A nanobody against the UPF0235 protein CR163_009340

A phenylalanine on a strand of the Prosthecochloris UPF0235 protein CR163_009340 marked one side of the site studied here. Much of the rest was helical, with leucine, alanine and valine set among charged side chains. The binder was a nanobody of 116 residues. All structures were predicted, and every effect on binding was computed from them rather than measured.

Target sequence: MVIVHDRRGSAVFSVRVQPRSSKRGFSGEFDGSLRIALTSPPVDDAANTECRKLLAKTLGVPRSGVHIVAGQTSRVKKISIEGQRAEDVLERLRAVAPDVSFEL

Starting binder: QVQLQESGGGLVQAGGSLRLSCVASGRTSSSYANVWFRQAPGKERKFVAAINDRGAYYAESVKGRFTISRDNAKNTVHLQMNSLKPEDTAVYYCHSLNFSAFVAYWGKGTQVTVSS

Folding the sequences together gives this model.
Amino acid sequence: MVIVHDRRGSAVFSVRVQPRSSKRGFSGEFDGSLRIALTSPPVDDAANTECRKLLAKTLGVPRSGVHIVAGQTSRVKKISIEGQRAEDVLERLRAVAPDVSFEL
Amino acid sequence: QVQLQESGGGLVQAGGSLRLSCVASGRTSSSYANVWFRQAPGKERKFVAAINDRGAYYAESVKGRFTISRDNAKNTVHLQMNSLKPEDTAVYYCHSLNFSAFVAYWGKGTQVTVSS
């Protein structure tokens, strides 16, 4: 399951990115991380940019409010959504990734 | 490509009800999620409710009072808002996310004002 929790006025959760996919999208859960397929090549800036853009679009928040706070060069990344409550982000994630179990 | 148009906003007394509608035009057939957001003056846009093929999802602040539904034959999404409170006052935005292309569309918003 993916844990979404509050930290200093932001909602925080873990993702695992899969670059060079034929389609972008949510592809389940792995080891507590929401799996995200990206079309970008596995170079640092491209995948991180696409990850932030996809999450911003999905959650309906500005891209500037989506931060990668750990794992900039890793497939496993810690995401912070500025100014959003964890309980509300969790419900949005359930709406777009219904096959994934999310908990506070 | 997809245009969303909200309607049904207005002025209502606390305890009252409103029903918002969102009509989509130009939509291609595919799996998608429909979402309602709201934004009060000077505040961030906040999630209200969402609906997909698996069910309906609600922000804690509206659970039990608001009901989201959709009519796929008419490309229409509704938000039934009951037991309205002054804190529900906001511009309500319809939002559509196409899962296949990860393309998001926003409506222009409809004002809801709940007077005490």
């Amino acid at each position: 399951m993916v844990i979404v929790h509050d930290r200093r006025g932001s909602a925080v959760f873990s993702v695992r990115v899969q670059p060079r996919s034929s389609k972008r999208g949510f592809s389940g859960e792995f080891d507590g991380s929401l799996r995200i397929a990206l079309t970008s090549p596995p170079v640092d800036d491209a995948a991180n940019t696409e990850c932030r853009k996809l999450l911003a679009k999905t959650l309906g928040v500005p891209r500037s409010g989506v931060h990668i706070v750990a794992g900039q060069t890793s497939r496993v990344k810690k995401i912070s959504i500025e100014g959003q409550r964890a309980e509300d982000v969790l419900e949005r994630l359930r709406a777009v990734a219904p096959d994934v179990s999310f908990e506070l | 490509q997809v245009q969303l148009q909200e309607s049904g906003g207005g002025l209502v007394q606390a305890g009252g009800s409103l029903r918002l509608s969102c009509v989509a035009s130009g939509r291609t057939s595919s799996s998608y999620a429909n979402v309602w957001f709201r934004q009060a003056p000077g505040k961030e846009r906040k999630f209200v409710a969402a609906i997909n093929d698996r069910g309906a999802y609600y922000a804690e602040s509206v659970k039990g009072r608001f009901t989201i539904s959709r009519d796929n034959a008419k490309n229409t999404v509704h938000l039934q808002m009951n037991s309205l409170k002054p804190e529900d006052t906001a511009v309500y935005y319809c939002h559509s996310l196409n899962f296949s292309a990860f393309v998001a569309y926003w409506g222009k918003g409809t004002q809801v004002t709940v007077s005490s």

Numbering runs sequentially along each chain, without an antibody scheme. In the starting model, the binder's CDR3 loop lay against target Arg24 to Phe26, Leu54 to Thr58, and Val96. Its CDR2 loop and framework met the target between Glu87 and Asp99. Each variant was made from the incumbent, the best design up to that point, and compared with it.

The first variant combined Tyr58Leu in CDR2 with Phe99Tyr and Phe102Lys in CDR3. Tyr58 had grazed target Glu91, and Phe99 had rested on target Val96. Phe102 had lain against target Arg24, Gly25, Phe26 and Leu54, with a backbone hydrogen bond to Lys57. The predicted interaction suffered. Leu58 still grazed Glu91, but Tyr99 found no stable partner and Lys102 only brushed Arg24 and Lys57. Losing ring packing and bringing a positive charge near basic residues probably outweighed new contacts elsewhere.

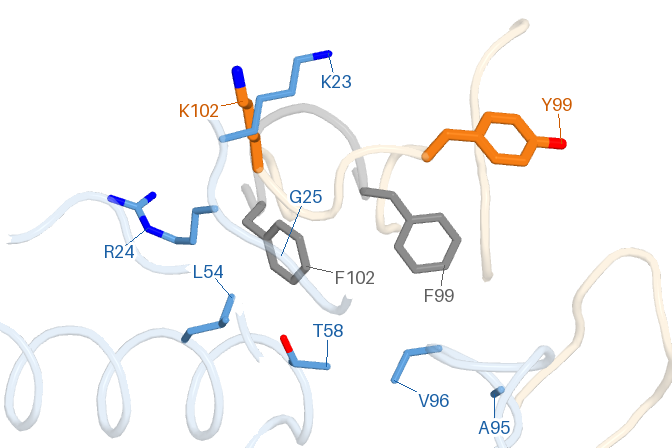
Phe102Lys and Phe99Tyr near target Arg24, Leu54 and Val96, with old side chains gray, new ones orange and target residues blue. These views use one predicted model apiece and draw its polar contacts as dashes; some don't hold up in repeat predictions, and the text doesn't count them.

Arg54Ala and Leu97Met came next. In CDR2, Arg54 had touched target Pro98 and formed a salt bridge with Asp99, while Leu97 in CDR3 had leaned on target Thr58. This variant was predicted to bind worse. Ala54 kept the proline contact without the salt bridge, and Met97 moved to target Lys57. Either change could have been responsible.

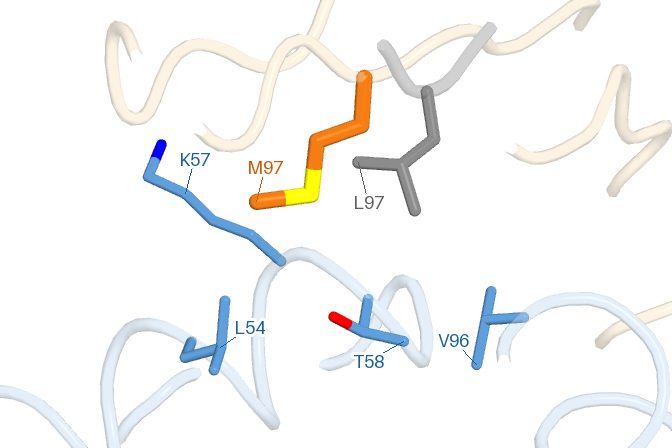
Leu97Met beside target Lys57 and Thr58.

Leu97Lys, Phe102Asp and Val103Tyr altered the CDR3 residues that met target Thr58, covered Phe26 and Leu54, and skimmed Lys57, respectively. The variant was expected to engage the target far less strongly than the incumbent. No reliable complex emerged, plausibly because charges had replaced side chains suited to nonpolar packing.

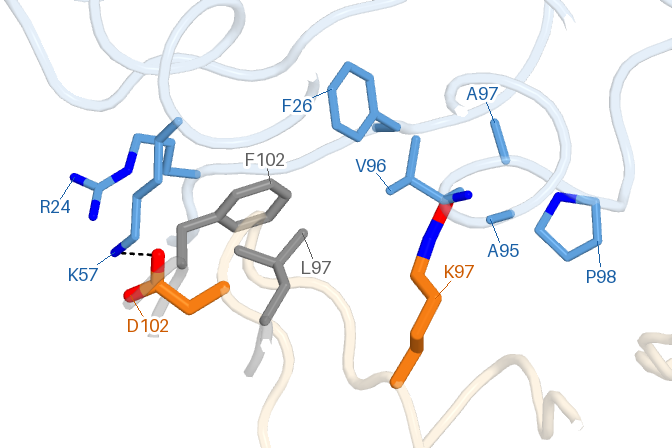
Phe102Asp and Leu97Lys near target Arg24, Phe26 and Lys57.

Asn52His changed a CDR2 residue hydrogen-bonded to the backbone of target Ala95. With it came Leu97Arg and Phe99Trp, at the contacts with target Thr58 and Val96. The computed interaction suffered greatly, and the binder could not be placed with confidence. All the new side chains were larger, so crowding was one possible cause.

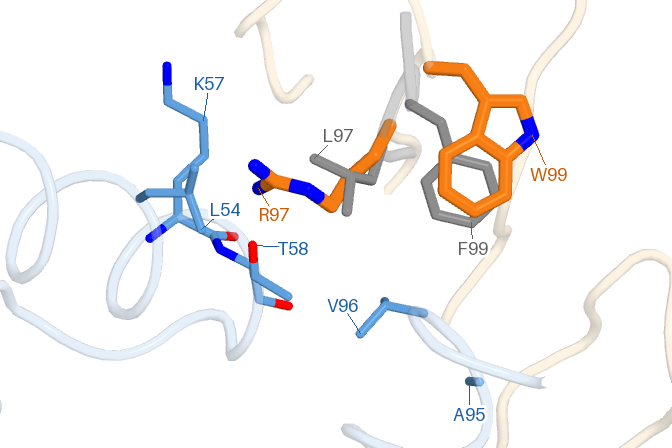
Leu97Arg and Phe99Trp, laid onto the incumbent's pose, near target Lys57, Thr58 and Val96.

Leu97Pro, Val103Ile and Ala104Gly were tried together. Leu97 had met target Thr58, while Ala104 and, faintly, Val103 had met target Lys57. Predicted binding was much worse, with no dependable pose. Proline restricts a backbone and glycine loosens it, so CDR3 may have lost its shape.

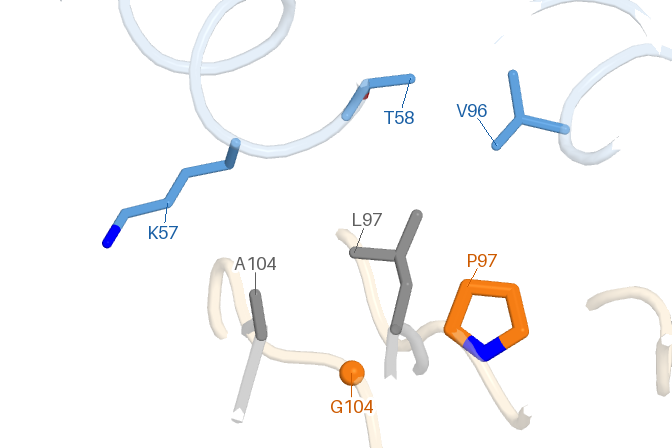
Leu97Pro and Ala104Gly beside target Lys57 and Thr58.

Another variant joined Tyr57Phe to Val103Trp and Ala104Gln. The CDR2 tyrosine had rested on target Arg94 and Ala95, and the CDR3 pair had bordered target Lys57. In the model it engaged the target far more weakly than the incumbent, and its position was uncertain. The added bulk in CDR3 may have fitted poorly, although the lost hydroxyl could also have mattered.

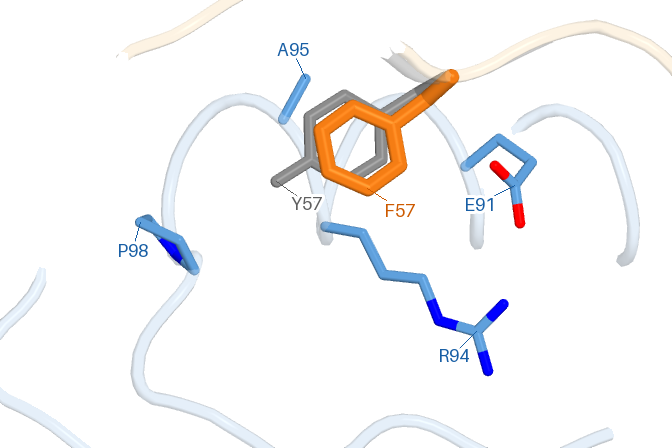
Tyr57Phe, laid onto the incumbent's pose, near target Arg94 and Ala95.

Tyr57Phe was then combined with Asn52Arg and Leu97Gly. The original residues had supplied packing at target Arg94 and Ala95, the hydrogen bond to Ala95, and the contact with Thr58. The predicted interaction suffered badly, leaving no trustworthy arrangement. Glycine offered nothing to pack with, and arginine was perhaps too long to stand in for asparagine.

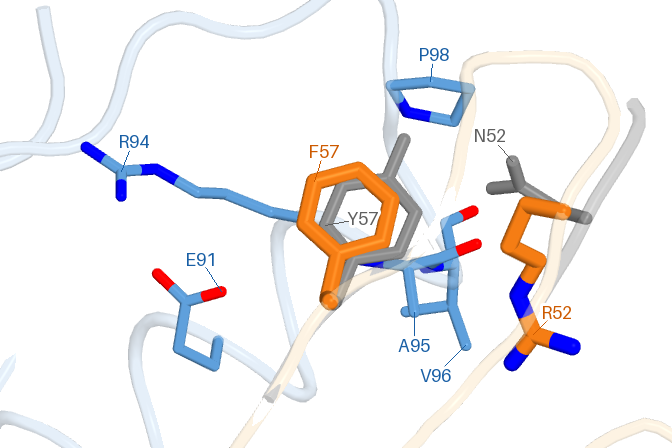
Asn52Arg and Tyr57Phe, laid onto the incumbent's pose, near target Arg94, Ala95 and Val96.

Asn52Leu and Tyr57Ile changed the same CDR2 neighbors of target Ala95, while His95Tyr replaced a CDR3 residue that had just reached target Lys57. This combination was computed to bind far worse and gave no credible complex. A leucine side chain could not supply asparagine's hydrogen bond, but that loss could not be separated from the other changes.

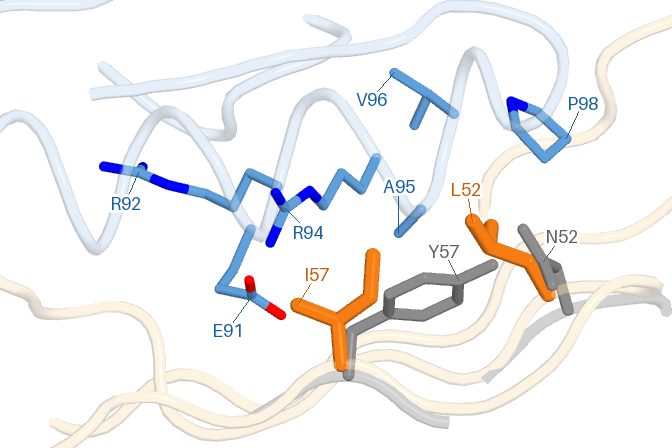
Tyr57Ile and Asn52Leu, laid onto the incumbent's pose, near target Arg94 and Ala95.

Ala50Ser and Phe102Tyr each added a hydroxyl. Ala50 in CDR2 had lightly touched target Ala95, and Phe102 had covered target Arg24 to Phe26 and Leu54. The variant was predicted to engage the target more strongly, and it became the incumbent.

The pose shifted. Ser50 formed a hydrogen bond to the backbone of target Ala95 as Asn52 lost its own. Tyr102 hydrogen-bonded to target Arg24 and Glu50 and lay along Arg24, Lys53 and Leu54. In CDR1, Tyr32 now met target Gly25 and Phe26 and bonded to the latter's backbone. Tyrosine probably suited position 102 because its ring could cover nonpolar atoms while its hydroxyl reached charged groups, though Ser50 and the shift may have shared in the gain.

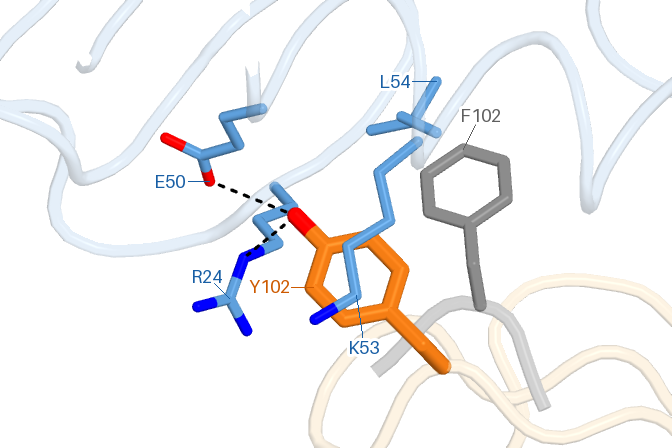
Phe102Tyr among target Arg24, Glu50, Lys53 and Leu54, with the old binder laid onto the new pose.

On this background, Tyr102Thr and Val103Asp replaced that tyrosine and the neighbor that skimmed target Lys57. The modelled interaction suffered severely, and no convincing pose was found. Threonine retained a hydroxyl but presumably lacked the reach and surface of the ring.

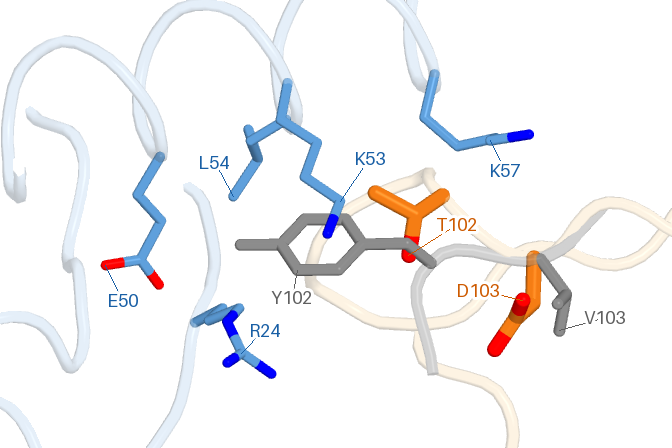
Tyr102Thr and Val103Asp, laid onto the incumbent's pose, near target Arg24, Glu50 and Lys57.

Ser50Thr, Arg54Thr and Phe99Leu followed. Ser50 had bonded to target Ala95, and Arg54 had touched target Ser27 and paired with Asp99. Since the shift, Phe99 had lain on target Arg24, Gly25, Phe26 and Leu54, with a backbone hydrogen bond to Arg24. This variant was predicted to bind better, and all three replacements were carried forward.

Thr50 kept the hydrogen bond and also reached target Pro98, plausibly through its extra methyl group. Leu99 preserved most of the ring's contacts and the backbone bond, while binder Val35 and Phe37 closed onto target Ala95. Thr54 made no lasting contact, so the salt bridge was dispensable in this setting. A snugger fit around Ala95 may have compensated, but no replacement was tested alone.

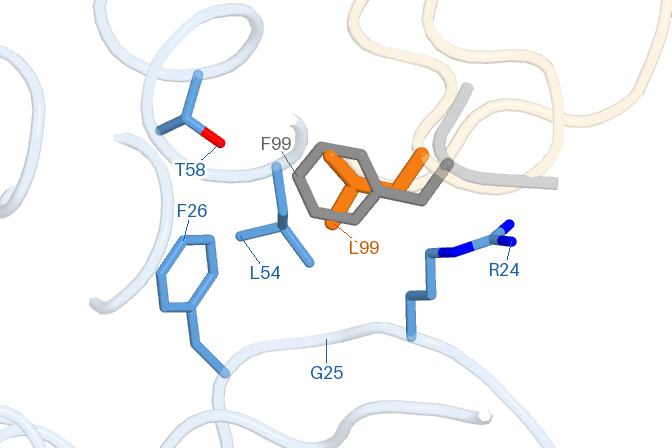
Phe99Leu against target Arg24, Phe26 and Leu54.

The next variant carried Tyr32Ile, Leu97Ile and Tyr102Phe. Tyr32 had held target Gly25 and Phe26, Leu97 had met target Lys57 and Thr58, and Tyr102 had bonded to target Arg24 while lying along Lys53, Leu54 and Lys57. Its computed engagement was far weaker than the incumbent's. Ile32 lost touch with the target, Ile97 moved to Val96, and Phe102 kept most of its packing without the hydrogen bond. The conserved nonpolar character apparently did not make up for changed shapes and missing hydroxyls.

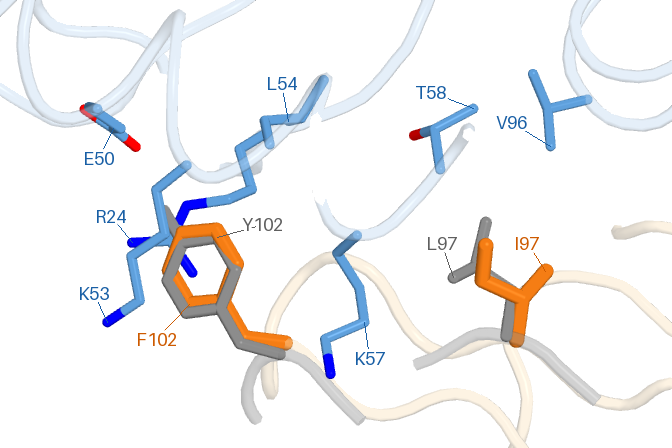
Tyr102Phe and Leu97Ile near target Arg24, Leu54, Thr58 and Val96.

Ser29Asn and Ser31Asn changed CDR1 residues with no regular target contact, while Ser100Glu changed a CDR3 residue whose backbone bonded to target Arg24. The predicted interaction suffered greatly. The binder adopted a different pose, with both asparagines still unengaged and Glu100 only brushing target Lys23. The contacts did not explain why it moved.

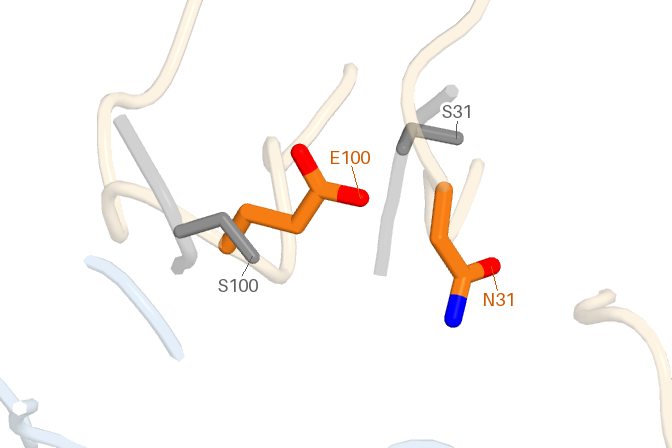
Ser100Glu and Ser31Asn, with the old binder laid onto the new pose and no target residue near enough to draw.

Tyr32Lys and Leu99Met replaced two residues that shared target Phe26, the leucine also touching Arg24 and Leu54. Binding was expected to be much worse, and the complex could not be modelled reliably. Flexible chains may have covered this surface less well, with the lysine also adding positive charge near Arg24.

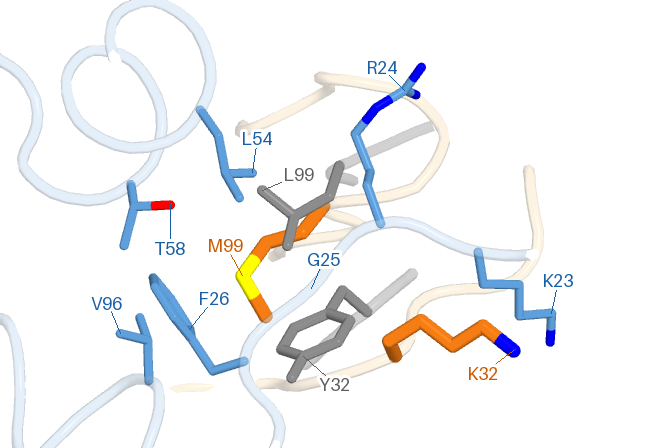
Leu99Met and Tyr32Lys near target Arg24, Gly25, Phe26 and Leu54.

Tyr32Val and Leu99Ile put beta-branched side chains at the same two contacts with target Phe26. This variant was predicted to engage the target far less strongly than the incumbent. Val32 made no persistent contact. Ile99 met target Phe26, Leu54, Thr58 and Val96 but lost the bond to Arg24, and Leu97 left Lys57 and Thr58. Valine was probably too short, and isoleucine may have displaced the loop.

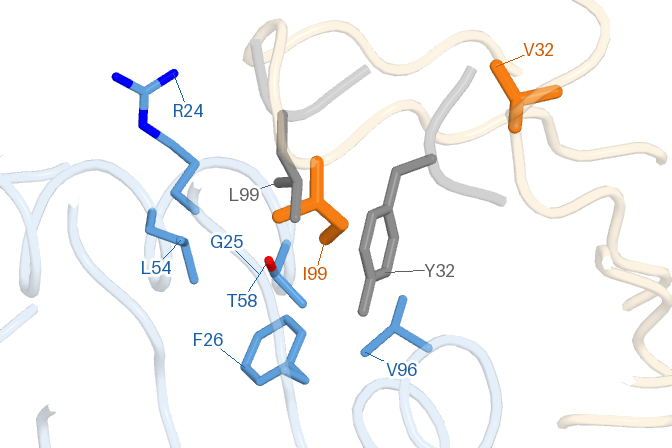
Leu99Ile and Tyr32Val near target Phe26, Leu54, Thr58 and Val96.

Leu99Val and Tyr102Phe trimmed two residues that had each touched target Leu54 and hydrogen-bonded to Arg24. The computed interaction suffered. Val99 kept its backbone bond but no longer reached target Phe26, and Phe102 lost its bond to Arg24 and its contact with Lys57. Both the leucine's length and the tyrosine's hydroxyl may therefore have been useful.

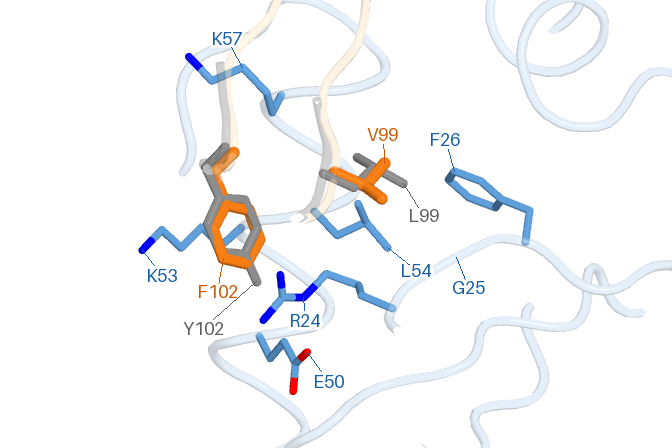
Tyr102Phe and Leu99Val near target Arg24, Phe26, Glu50 and Leu54.

Tyr57Ser, Leu97Ile and Leu99Val altered residues resting, respectively, on target Pro98, on Lys57 and Thr58, and on Arg24, Phe26 and Leu54. Predicted binding was far worse. Ser57 touched target Arg94 and Pro98, Ile97 again moved to Val96, and Val99 again missed Phe26. The binder's framework also lost contacts with target Glu91 and Ala95, suggesting that the disturbance had spread across the interface.

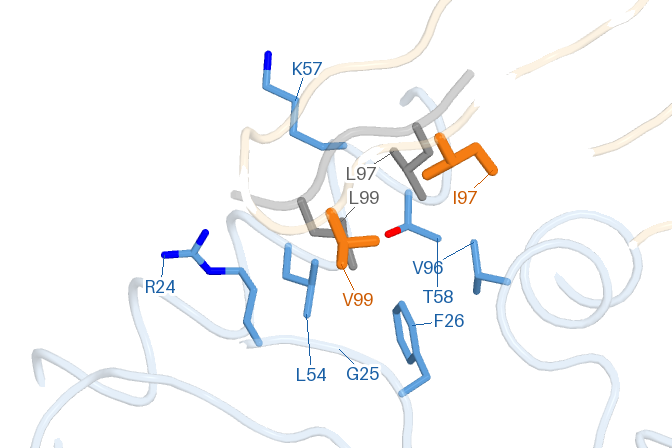
Leu99Val and Leu97Ile near target Phe26, Leu54, Thr58 and Val96.

Tyr32Lys, Val35Leu and Tyr102Gln changed the CDR1 contacts with target Phe26 and Ala95 and the CDR3 ring lying between target Arg24 and Lys57. The variant was computed to engage the target much more weakly than the incumbent, without a well-defined pose. Lysine and glutamine could form hydrogen bonds, but probably could not replace the flat faces of the tyrosines.

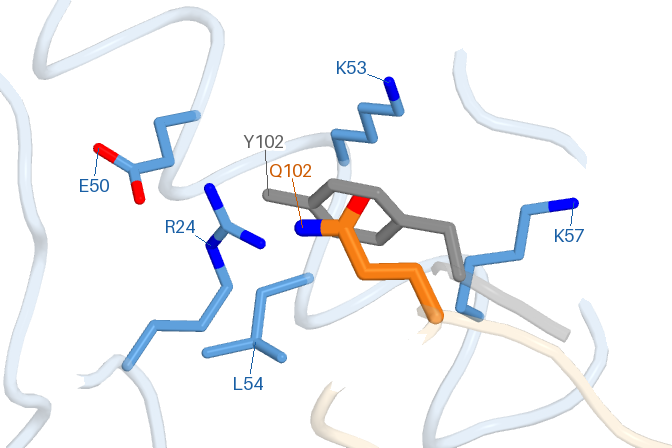
Tyr102Gln near target Arg24, Glu50, Lys53 and Leu54.

Leu97Asp, Tyr102Phe and Ala104Leu involved three neighbors of target Lys57. Leu97 had also met Thr58, Tyr102 had bonded to Arg24, and Ala104 had made only glancing contact. The predicted interaction suffered heavily, and the binder's placement was unreliable. Aspartate might have paired with the lysine, but any such benefit seemed too small to offset the lost packing, missing hydroxyl and added bulk.

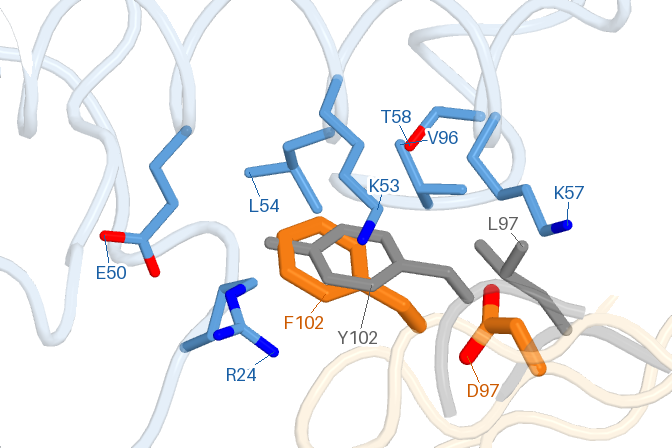
Tyr102Phe and Leu97Asp near target Arg24, Lys57 and Thr58.

The best design overall was the one obtained with Ser50Thr, Arg54Thr and Phe99Leu. It differed from the start by Ala50Thr, Arg54Thr, Phe99Leu and Phe102Tyr, was predicted to bind far better, and had a confidently modelled interface.

Final binder: QVQLQESGGGLVQAGGSLRLSCVASGRTSSSYANVWFRQAPGKERKFVATINDTGAYYAESVKGRFTISRDNAKNTVHLQMNSLKPEDTAVYYCHSLNLSAYVAYWGKGTQVTVSS

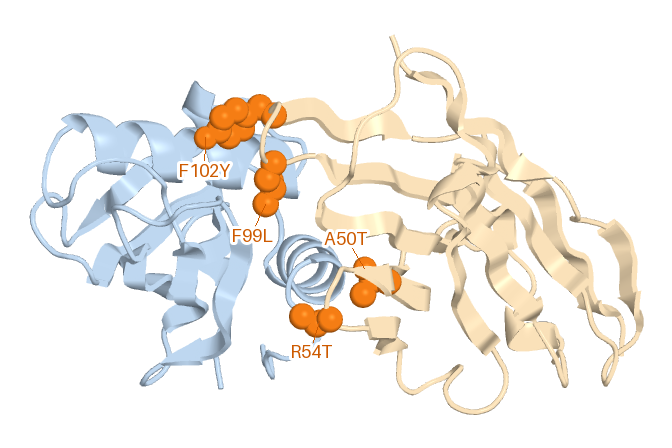
The whole final complex, with the target pale blue, the binder pale orange and the side chains that differ from the start as orange spheres.

The predictions favored a binder that covered two regions of this target. Around target Arg24, Phe26 and Leu54, they favored tyrosines at binder positions 32 and 102, combining ring packing with hydrogen bonds, and leucine at 99, long enough to reach Phe26. The backbones of Leu99 and Ser100 bonded to target Arg24, while Leu97 supported the loop against target Lys57 and Thr58. Around target Ala95 and Pro98, they favored a small hydroxyl-bearing residue at binder position 50, with threonine in the best design, accompanied by Val35, Phe37, Phe47 and Tyr57. Binder Lys46 added a salt bridge to target Glu87, whereas the one from position 54 could be given up.

Because replacements always came in groups, the cautions apply to combinations. The predictions disfavored variants that removed the rings at binder positions 32 or 102, replaced Leu97, shortened or beta-branched Leu99, or put charges or much larger side chains into CDR3. Despite the target's many charged residues, the models favored closely fitted nonpolar surfaces with hydrogen bonds at their edges.